# A nanobody against a CENP-V/GFA domain-containing protein

The target was a CENP-V/GFA domain-containing protein from the fungal family Teratosphaeriaceae; the sequence used may represent a single domain. Its binding site combined strands and loops, with both nonpolar and polar groups.

Target sequence: MTDRTATCLCGKCHIKLDKITQTALCHCMTCRKRTGSAFAMIATIPNEAFHLERGTPQSESTHTGSGNIHFCADCRCTLWAEFNIMPTAKFVRAGLIDGEDMFDLAEMKPSFEVFTKRRPHWWCAVEGAAQMEEGFKLPKT

Starting nanobody: QVQLQESGGGLVQPGGSLRLSCAASGTTSSLYFMGWYRQAPGKERELVASILGKELTYYAESVEGRFTISRDNVKNTLYLQMNSLKPEDTAMYYCRDFLTDSWGQGTQVTVSS

The two are predicted to dock like this:
Amino acid sequence: MTDRTATCLCGKCHIKLDKITQTALCHCMTCRKRTGSAFAMIATIPNEAFHLERGTPQSESTHTGSGNIHFCADCRCTLWAEFNIMPTAKFVRAGLIDGEDMFDLAEMKPSFEVFTKRRPHWWCAVEGAAQMEEGFKLPKT
Amino acid sequence: QVQLQESGGGLVQPGGSLRLSCAASGTTSSLYFMGWYRQAPGKERELVASILGKELTYYAESVEGRFTISRDNVKNTLYLQMNSLKPEDTAMYYCRDFLTDSWGQGTQVTVSS
């Protein structure tokens, strides 16, 4: 049995992840700005599988009011988000998951991509992932 | 654009069951990011159940264990199975596609003896 963990850049925030339900790529502008990348990769973790073992992340509302974003107070890594329309799960930044070969695991392969109309034309779609051209706004309620 | 059409509402006695349907049509419909809302007279619309991605679901506390959200991608239809209905479940029920922020027209559910 393998436990998974996620750690911020400075090491002060450490999260144990017992299960990853699914992963996704999001190409929306908000995700691009928050990550400094052409997309964000998000791992969905049921609340019962999410354990904050070390650290005291800061939190703030998302800029649209759809939920809360949590980040390390010291290194500013975005750790996870919560959304009002799905309060039973946490949406963890997959890049924080520890292990050099972690992304080779089958469970890390994205199940879907959202906002694919913004995916650069030189970038291939993830094989087998559901493709969602439109962006969506997570509503406040 | 997606168009959503609810059906399956009606009058039912307390303890009864209804199955709501939300048929999706249009150029871009996925059913992967959907929710059911309800609005009782004089109240604000509230989220009753949602489905995100393949298997992630949520239910409001007031309906947990009684309602089940599901989808059929072949029929392009979202469902809400409502069991053990109570008078407090009386409301207009709407489906919503979170990707397009589209709403259906609603279907009335009335739970009364």

Residues are numbered sequentially along each chain, without an antibody numbering scheme. Of the nanobody's three binding loops, CDR1 initially lay against target strand residues including Phe112, Ala130 and Met132. CDR2 covered the target loop from Ile85 to Thr88 and neighbouring strands, while CDR3 reached target Phe136 and Pro139.

All structures and changes in binding were computed, and none was checked by experiment. Each round made replacements in the best design so far, called the reference.

## 1. Positions 32 and 50

Changing tyrosine 32 to phenylalanine in CDR1 and serine 50 to isoleucine in CDR2 was predicted to weaken binding greatly. Tyr32 had rested on target Ala130 and Met132, and Ser50 had hydrogen-bonded to the backbone of target Ile85. Both replacements removed a hydroxyl, which may have mattered, but the variant could not be placed reliably.

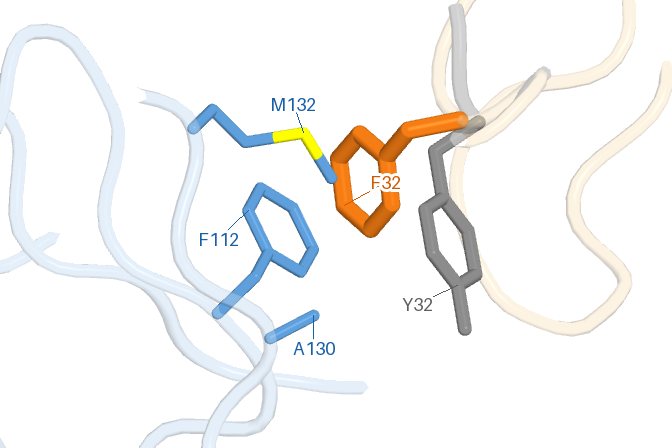
Tyrosine 32 (gray) to phenylalanine (orange), overlaid on the earlier pose, with target Phe112, Ala130 and Met132 (blue). In every panel, a dashed line is a polar contact in that particular model; the text goes by what most predictions agree on, which may be fewer bonds.

## 2. Positions 54 and 58

Predicted affinity fell sharply with lysine 54 to tyrosine and tyrosine 58 to asparagine, both in CDR2. Lys54 had touched target Ser111 and bonded through its backbone to Gln22, while Tyr58 had covered target Met86 and Pro87. No dependable pose emerged, although a small amide seems a poor substitute for a ring against proline.

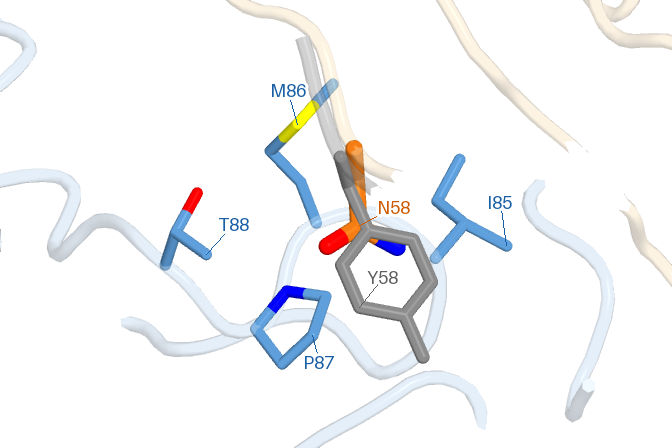
Tyrosine 58 to asparagine, with target Ile85, Met86, Pro87 and Thr88.

## 3. Positions 33 and 58

A variant carrying phenylalanine 33 to leucine in CDR1 and tyrosine 58 to arginine underperformed badly in silico. Phe33 had contacted target Phe112, Val114 and Met132. The loss of aromatic rings from separate nonpolar patches was a plausible cause, but the new arrangement remained uncertain.

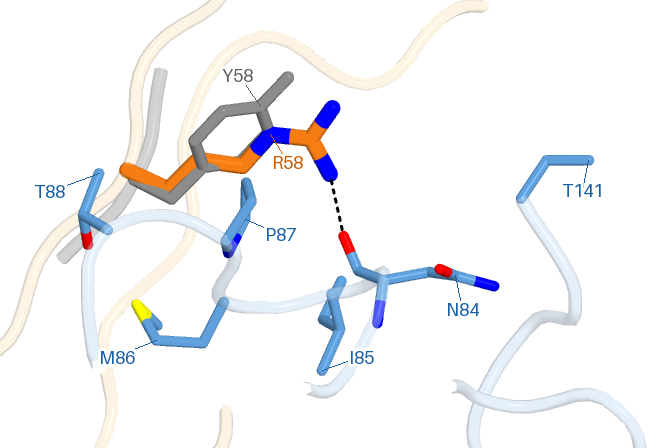
Tyrosine 58 to arginine, with target Asn84 to Thr88 and Thr141.

## 4. Positions 33 and 99

The predicted effect of phenylalanine 33 to arginine, with leucine 99 to lysine in CDR3, was strongly negative. Both original side chains had met target Met132, and Leu99 also reached target Phe136. Charged groups probably suited this oily surface poorly, though there was no trustworthy pose to inspect.

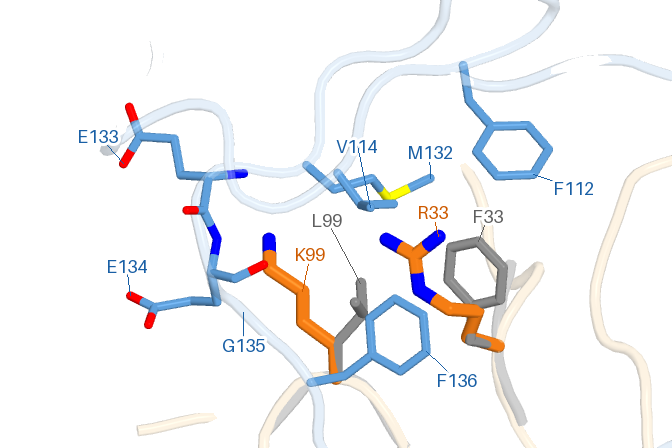
Phenylalanine 33 to arginine and leucine 99 to lysine, overlaid on the earlier pose near target Phe112, Met132 and Phe136.

## 5. Positions 32 and 56

With tyrosine 32 to lysine and leucine 56 to tryptophan, the nanobody was predicted to bind far more weakly. In CDR2, Leu56 had nestled among target Thr44, Met86, Ala89 and Phe91. Tryptophan may have been too bulky there, and lysine lacked the flat face of Tyr32. The variant's placement was unresolved.

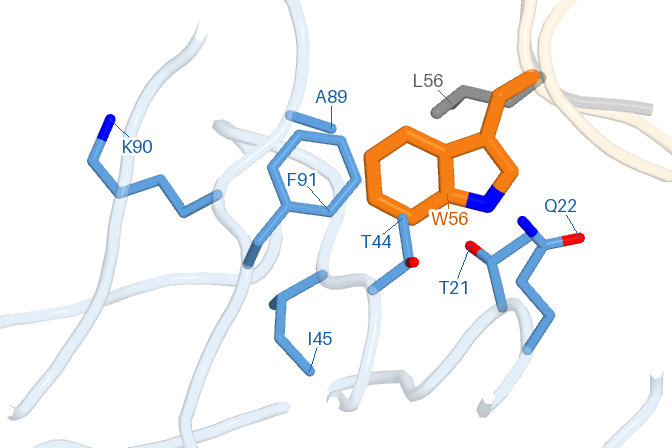
Leucine 56 to tryptophan, overlaid on the earlier pose near target Thr44, Ala89 and Phe91.

## 6. Positions 56 and 99

Predicted affinity rose with leucine 56 to isoleucine and leucine 99 to glycine, and this variant became the reference. Ile56 kept target Thr44 and Met86 but exchanged Ala89 and Phe91 for Thr21. Gly99 gave up leucine's packing and only grazed target Glu134 to Lys137.

Elsewhere, binder Tyr32 gained a hydrogen bond to target Gln22, and binder Phe33 moved from target Val114 and Met132 to Ile85 and Met86. Removing a side chain may have let the loops settle differently, but neither replacement was tested alone.

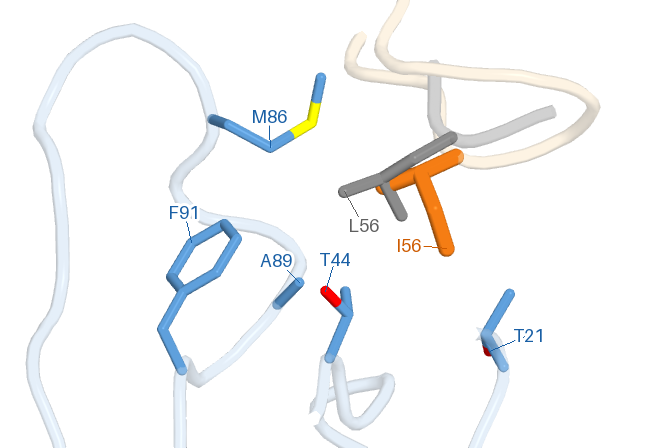
Leucine 56 to isoleucine, with target Thr21, Thr44, Met86, Ala89 and Phe91.

## 7. Positions 57 and 98

Changing threonine 57 to asparagine in CDR2 and phenylalanine 98 to tryptophan in CDR3 was predicted to weaken binding markedly. Asn57 preserved the backbone hydrogen bond to target Thr88. Trp98 still met target Ile85 but lost Pro139 and a backbone bond with Lys137, suggesting that the larger ring fitted poorly beside that loop.

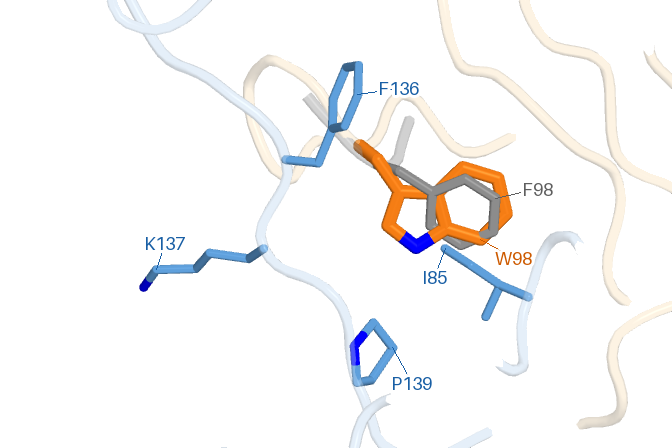
Phenylalanine 98 to tryptophan, with target Ile85, Phe136, Lys137 and Pro139.

## 8. Positions 30 and 100

A variant with serine 30 to glycine in CDR1 and threonine 100 to serine in CDR3 outperformed the reference in silico and took its place. Ser30 had only brushed target Met132, and Gly30 made no lasting contact. Ser100 lightly touched target Glu134, whereas Thr100 had no steady partner.

These marginal contacts did not explain the gain. Smaller residues may have eased adjustments elsewhere: binder Tyr32, Phe33 and Tyr37 picked up target Ala130, Met132 and Pro139, respectively, although some packing on target Met86 and Thr141 disappeared.

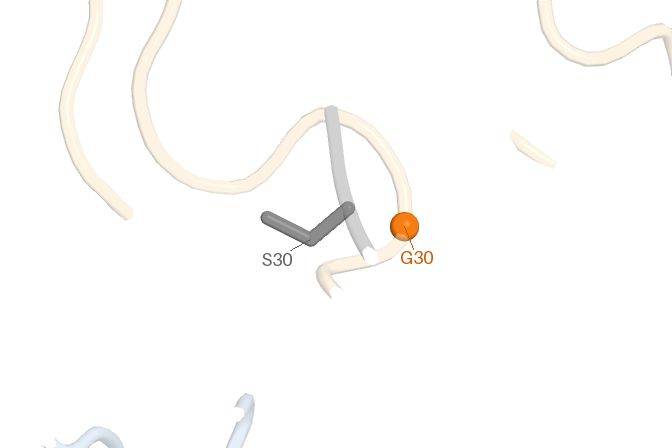
Serine 30 to glycine, with the old binder overlaid on the new pose and no target residue close enough to draw.

## 9. Positions 52 and 54

The predicted effect of leucine 52 to isoleucine and lysine 54 to arginine, both in CDR2, was strongly negative. Leu52 had lain against target Phe91 and Phe112, whereas Ile52 met target Ile85 and Met86. Position 54 remained peripheral, and binder Tyr32 lost its hold on target Gln22. Branching closer to the backbone may have redirected the packing at position 52.

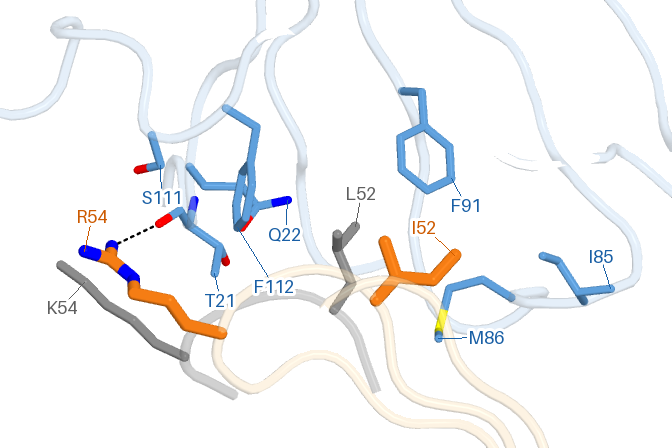
Leucine 52 to isoleucine and lysine 54 to arginine, near target Gln22, Ile85, Met86, Phe91 and Phe112.

## 10. Positions 55 and 101

With glutamate 55 to tryptophan in CDR2 and aspartate 101 to asparagine in CDR3, predicted affinity fell steeply. Glu55 had formed a salt bridge with target Lys19, and Asp101 another with target Lys137. The neutral replacements touched target Thr21 and Lys137, respectively, but could not pair charges, which probably contributed to the decline.

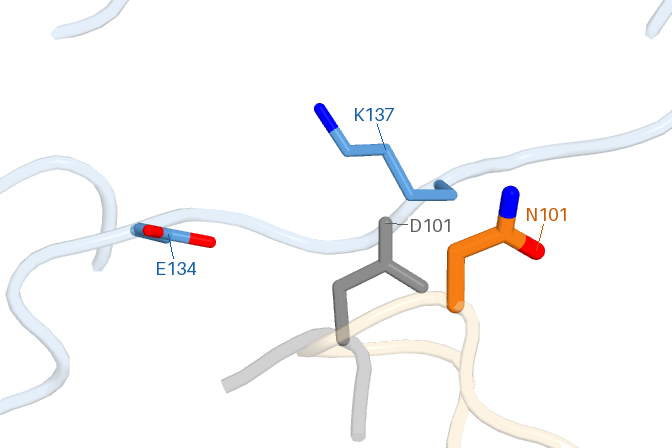
Aspartate 101 to asparagine, with target Glu134 and Lys137.

## 11. Positions 29 and 52

Serine 29 to alanine in CDR1, together with leucine 52 to threonine, gave a design predicted to bind much more weakly. Ser29 had merely skimmed target Ala130 to Met132. Short, polar threonine may have been unable to span target Phe91 and Phe112 as Leu52 had, though no reliable pose supported this reading.

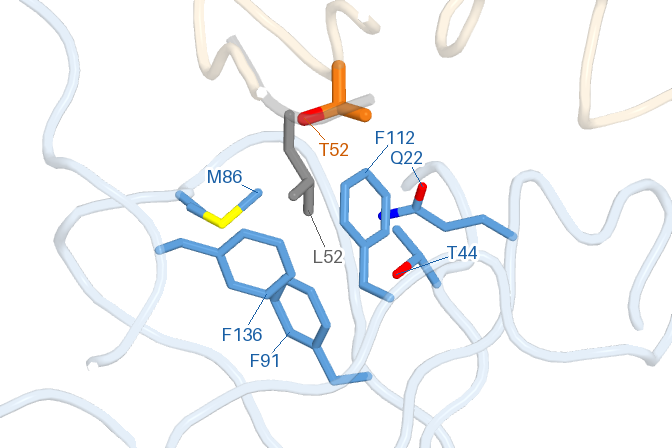
Leucine 52 to threonine, near target Gln22, Met86, Phe91 and Phe112.

## 12. Positions 56 and 99

Returning isoleucine 56 to leucine and glycine 99 to leucine was predicted to weaken binding greatly. Leu56 left target Thr21 and Pro46 and regained its starting contacts. Leu99 met target Met132 but lacked the backbone hydrogen bonds that Gly99 made in the reference with target Glu133 and Glu134. The pose shifted, and binder Tyr32 lost target Gln22 and Ala130. Close backbone pairing may have been worth more than the restored packing.

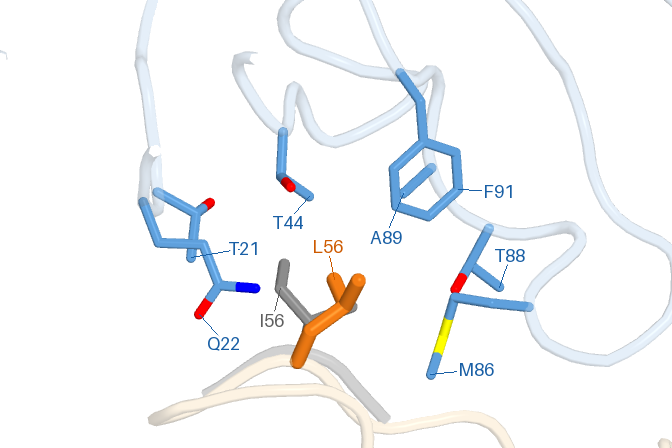
Isoleucine 56 to leucine, near target Thr21, Thr44, Met86, Ala89 and Phe91.

## 13. Positions 57 and 96

The combination of threonine 57 to glycine and arginine 96 to tyrosine underperformed severely in silico. Local contacts offered no explanation: Gly57 still bonded to target Thr88, and Tyr96 in CDR3 kept arginine's contacts with target Lys137 and Pro139. The cost may have been indirect, since binder Leu47 and Ser50 both lost contact with target Ile85.

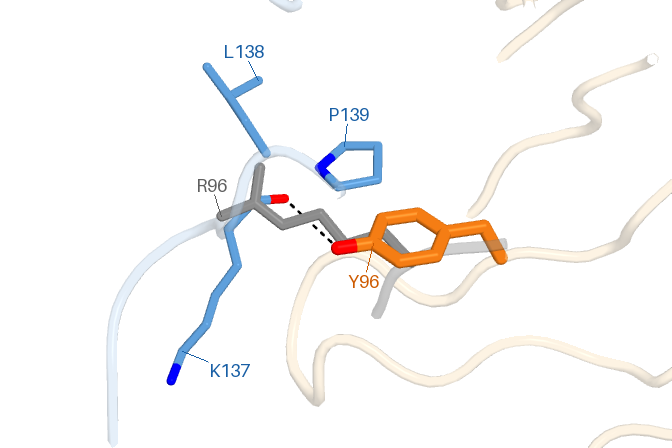
Arginine 96 to tyrosine, with target Lys137, Leu138 and Pro139.

## 14. Positions 53 and 98

Predicted affinity fell sharply after glycine 53 to valine in CDR2 and phenylalanine 98 to lysine. Gly53 had scarcely touched target Gln22, while Phe98 had leaned on target Ile85 and paired its backbone with that of Gly135. The new pose was uncertain. Valine may have strained the loop, and lysine may have matched the nonpolar partner poorly.

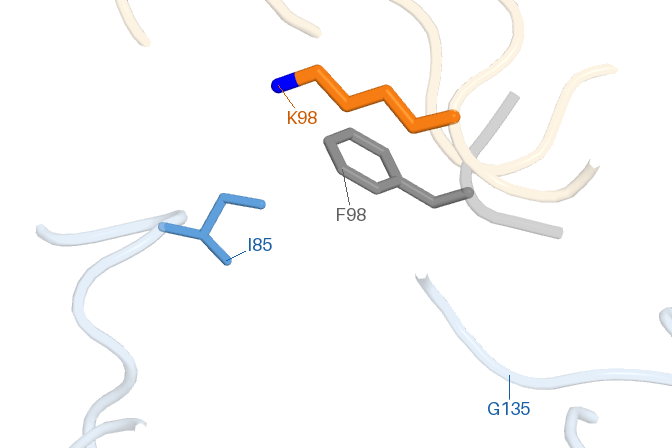
Phenylalanine 98 to lysine, with target Ile85 and Gly135.

## 15. Positions 33 and 101

With phenylalanine 33 to glycine and aspartate 101 to methionine, the nanobody was predicted to bind far more weakly. Phe33 had bridged target Ile85, Met132 and Phe136, whereas Gly33 hardly reached target Gly135. Met101 lay against target Lys137 and Pro139 without a salt bridge. The pose shifted, and new packing by binder Tyr32 apparently did not make up for the missing ring and charge.

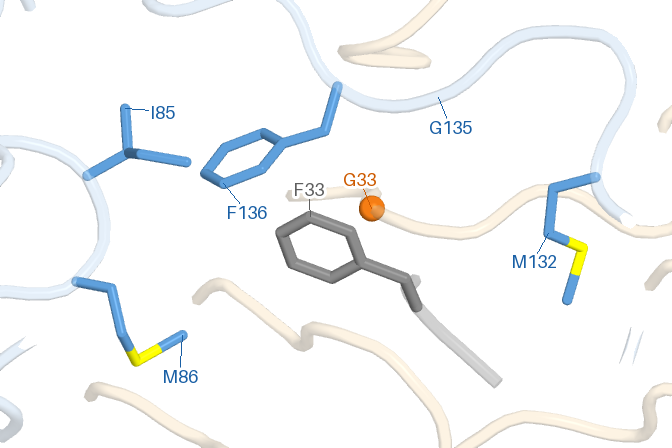
Phenylalanine 33 to glycine, near target Ile85, Met132, Gly135 and Phe136.

## 16. Positions 32 and 58

Tyrosine 32 to glutamine and tyrosine 58 to isoleucine had a large negative predicted effect. In the reference, Tyr32 hydrogen-bonded to target Gln22 while contacting Phe112, Ala130 and Met132, and Tyr58 covered target Pro87 and Thr88. The variant had no well-defined pose, but neither replacement seemed likely to reproduce a broad aromatic face.

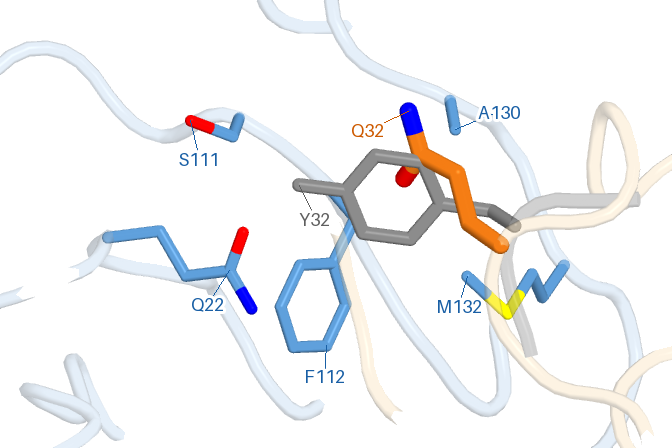
Tyrosine 32 to glutamine, overlaid on the earlier pose near target Gln22, Phe112, Ala130 and Met132.

## 17. Positions 32 and 58

Changing tyrosine 32 to arginine and tyrosine 58 to leucine was predicted to weaken binding substantially. The same ring contacts were at stake, and again the complex could not be modelled with confidence. Arginine offered hydrogen bonding and leucine offered nonpolar surface, so ring shape probably mattered at one or both positions.

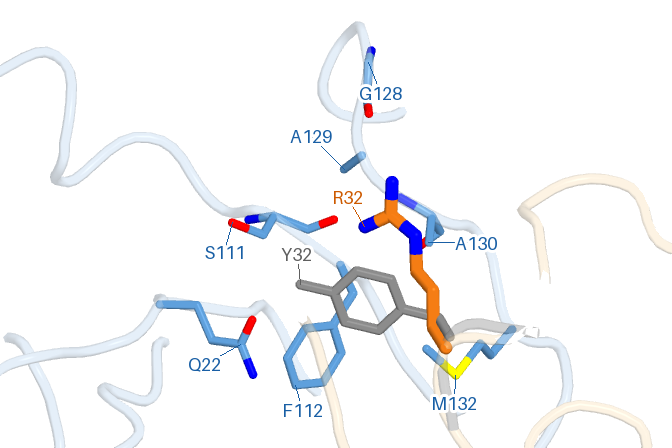
Tyrosine 32 to arginine, overlaid on the earlier pose near target Gln22, Phe112, Ala130 and Met132.

## 18. Positions 98 and 99

A variant with phenylalanine 98 to leucine and glycine 99 to leucine underperformed by a wide margin in silico. Leu98 retained target Ile85, and Leu99 reached target Val114, Met132 and Leu138, but the backbone bonds to target Glu133, Glu134 and Gly135 vanished. As in round 12, binder Tyr32 lost target Gln22, suggesting that leucine at position 99 disturbed the wider fit.

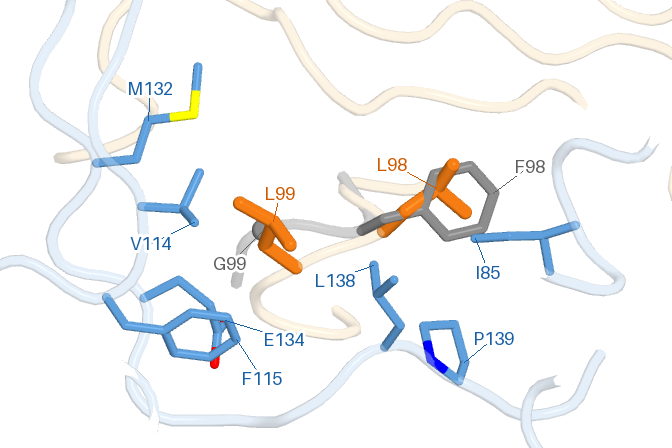
Phenylalanine 98 to leucine and glycine 99 to leucine, with the old binder overlaid on the new pose near target Ile85, Val114, Met132 and Leu138.

## The final design

The best design came from round 8 and was predicted to bind far more tightly than the starting nanobody. It carried serine 30 to glycine, leucine 56 to isoleucine, leucine 99 to glycine and threonine 100 to serine, and its interface was modelled with confidence.

Final sequence: QVQLQESGGGLVQPGGSLRLSCAASGTTSGLYFMGWYRQAPGKERELVASILGKEITYYAESVEGRFTISRDNVKNTLYLQMNSLKPEDTAMYYCRDFGSDSWGQGTQVTVSS

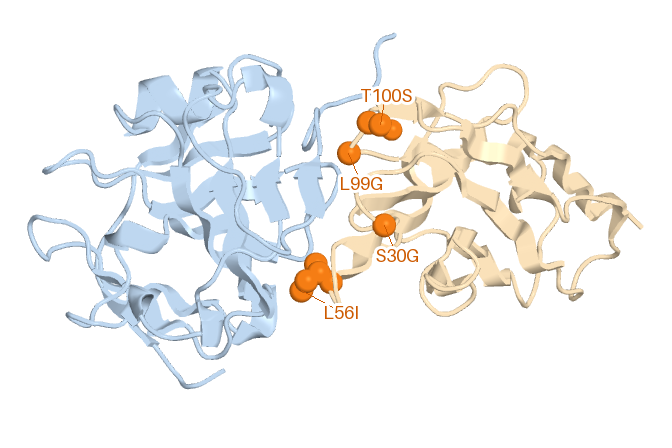
The whole final complex, with the target pale blue, the binder pale orange and side chains that differ from the start as orange spheres.

## What this target wants from a binder

Because replacements came in pairs, preferences at single positions remained inferences. The predictions favored aromatic binder residues on the nonpolar patches: Tyr32 against target Phe112 and Met132 with a hydrogen bond to Gln22, Phe33 and Phe98 around target Ile85, and Tyr58 over target Pro87. Aliphatic shape also appeared to count, with binder Leu52 on target Phe91 and Phe112, and binder Ile56 among target Thr21, Pro46 and Met86.

Among polar contacts, they favored acidic residues at binder positions 55 and 101, opposite target Lys19 and Lys137, and a small hydrogen-bonding residue at position 50 beside the backbone of target Ile85. Glycine at binder position 99 accompanied close backbone pairing of CDR3 with target Glu133 to Gly135, and small residues suited binder positions 30 and 100.

The predictions argued against removing the aromatic rings, placing charges on the nonpolar patches, neutralizing the salt bridges, or adding bulk at binder positions 53, 56, 98 and 99.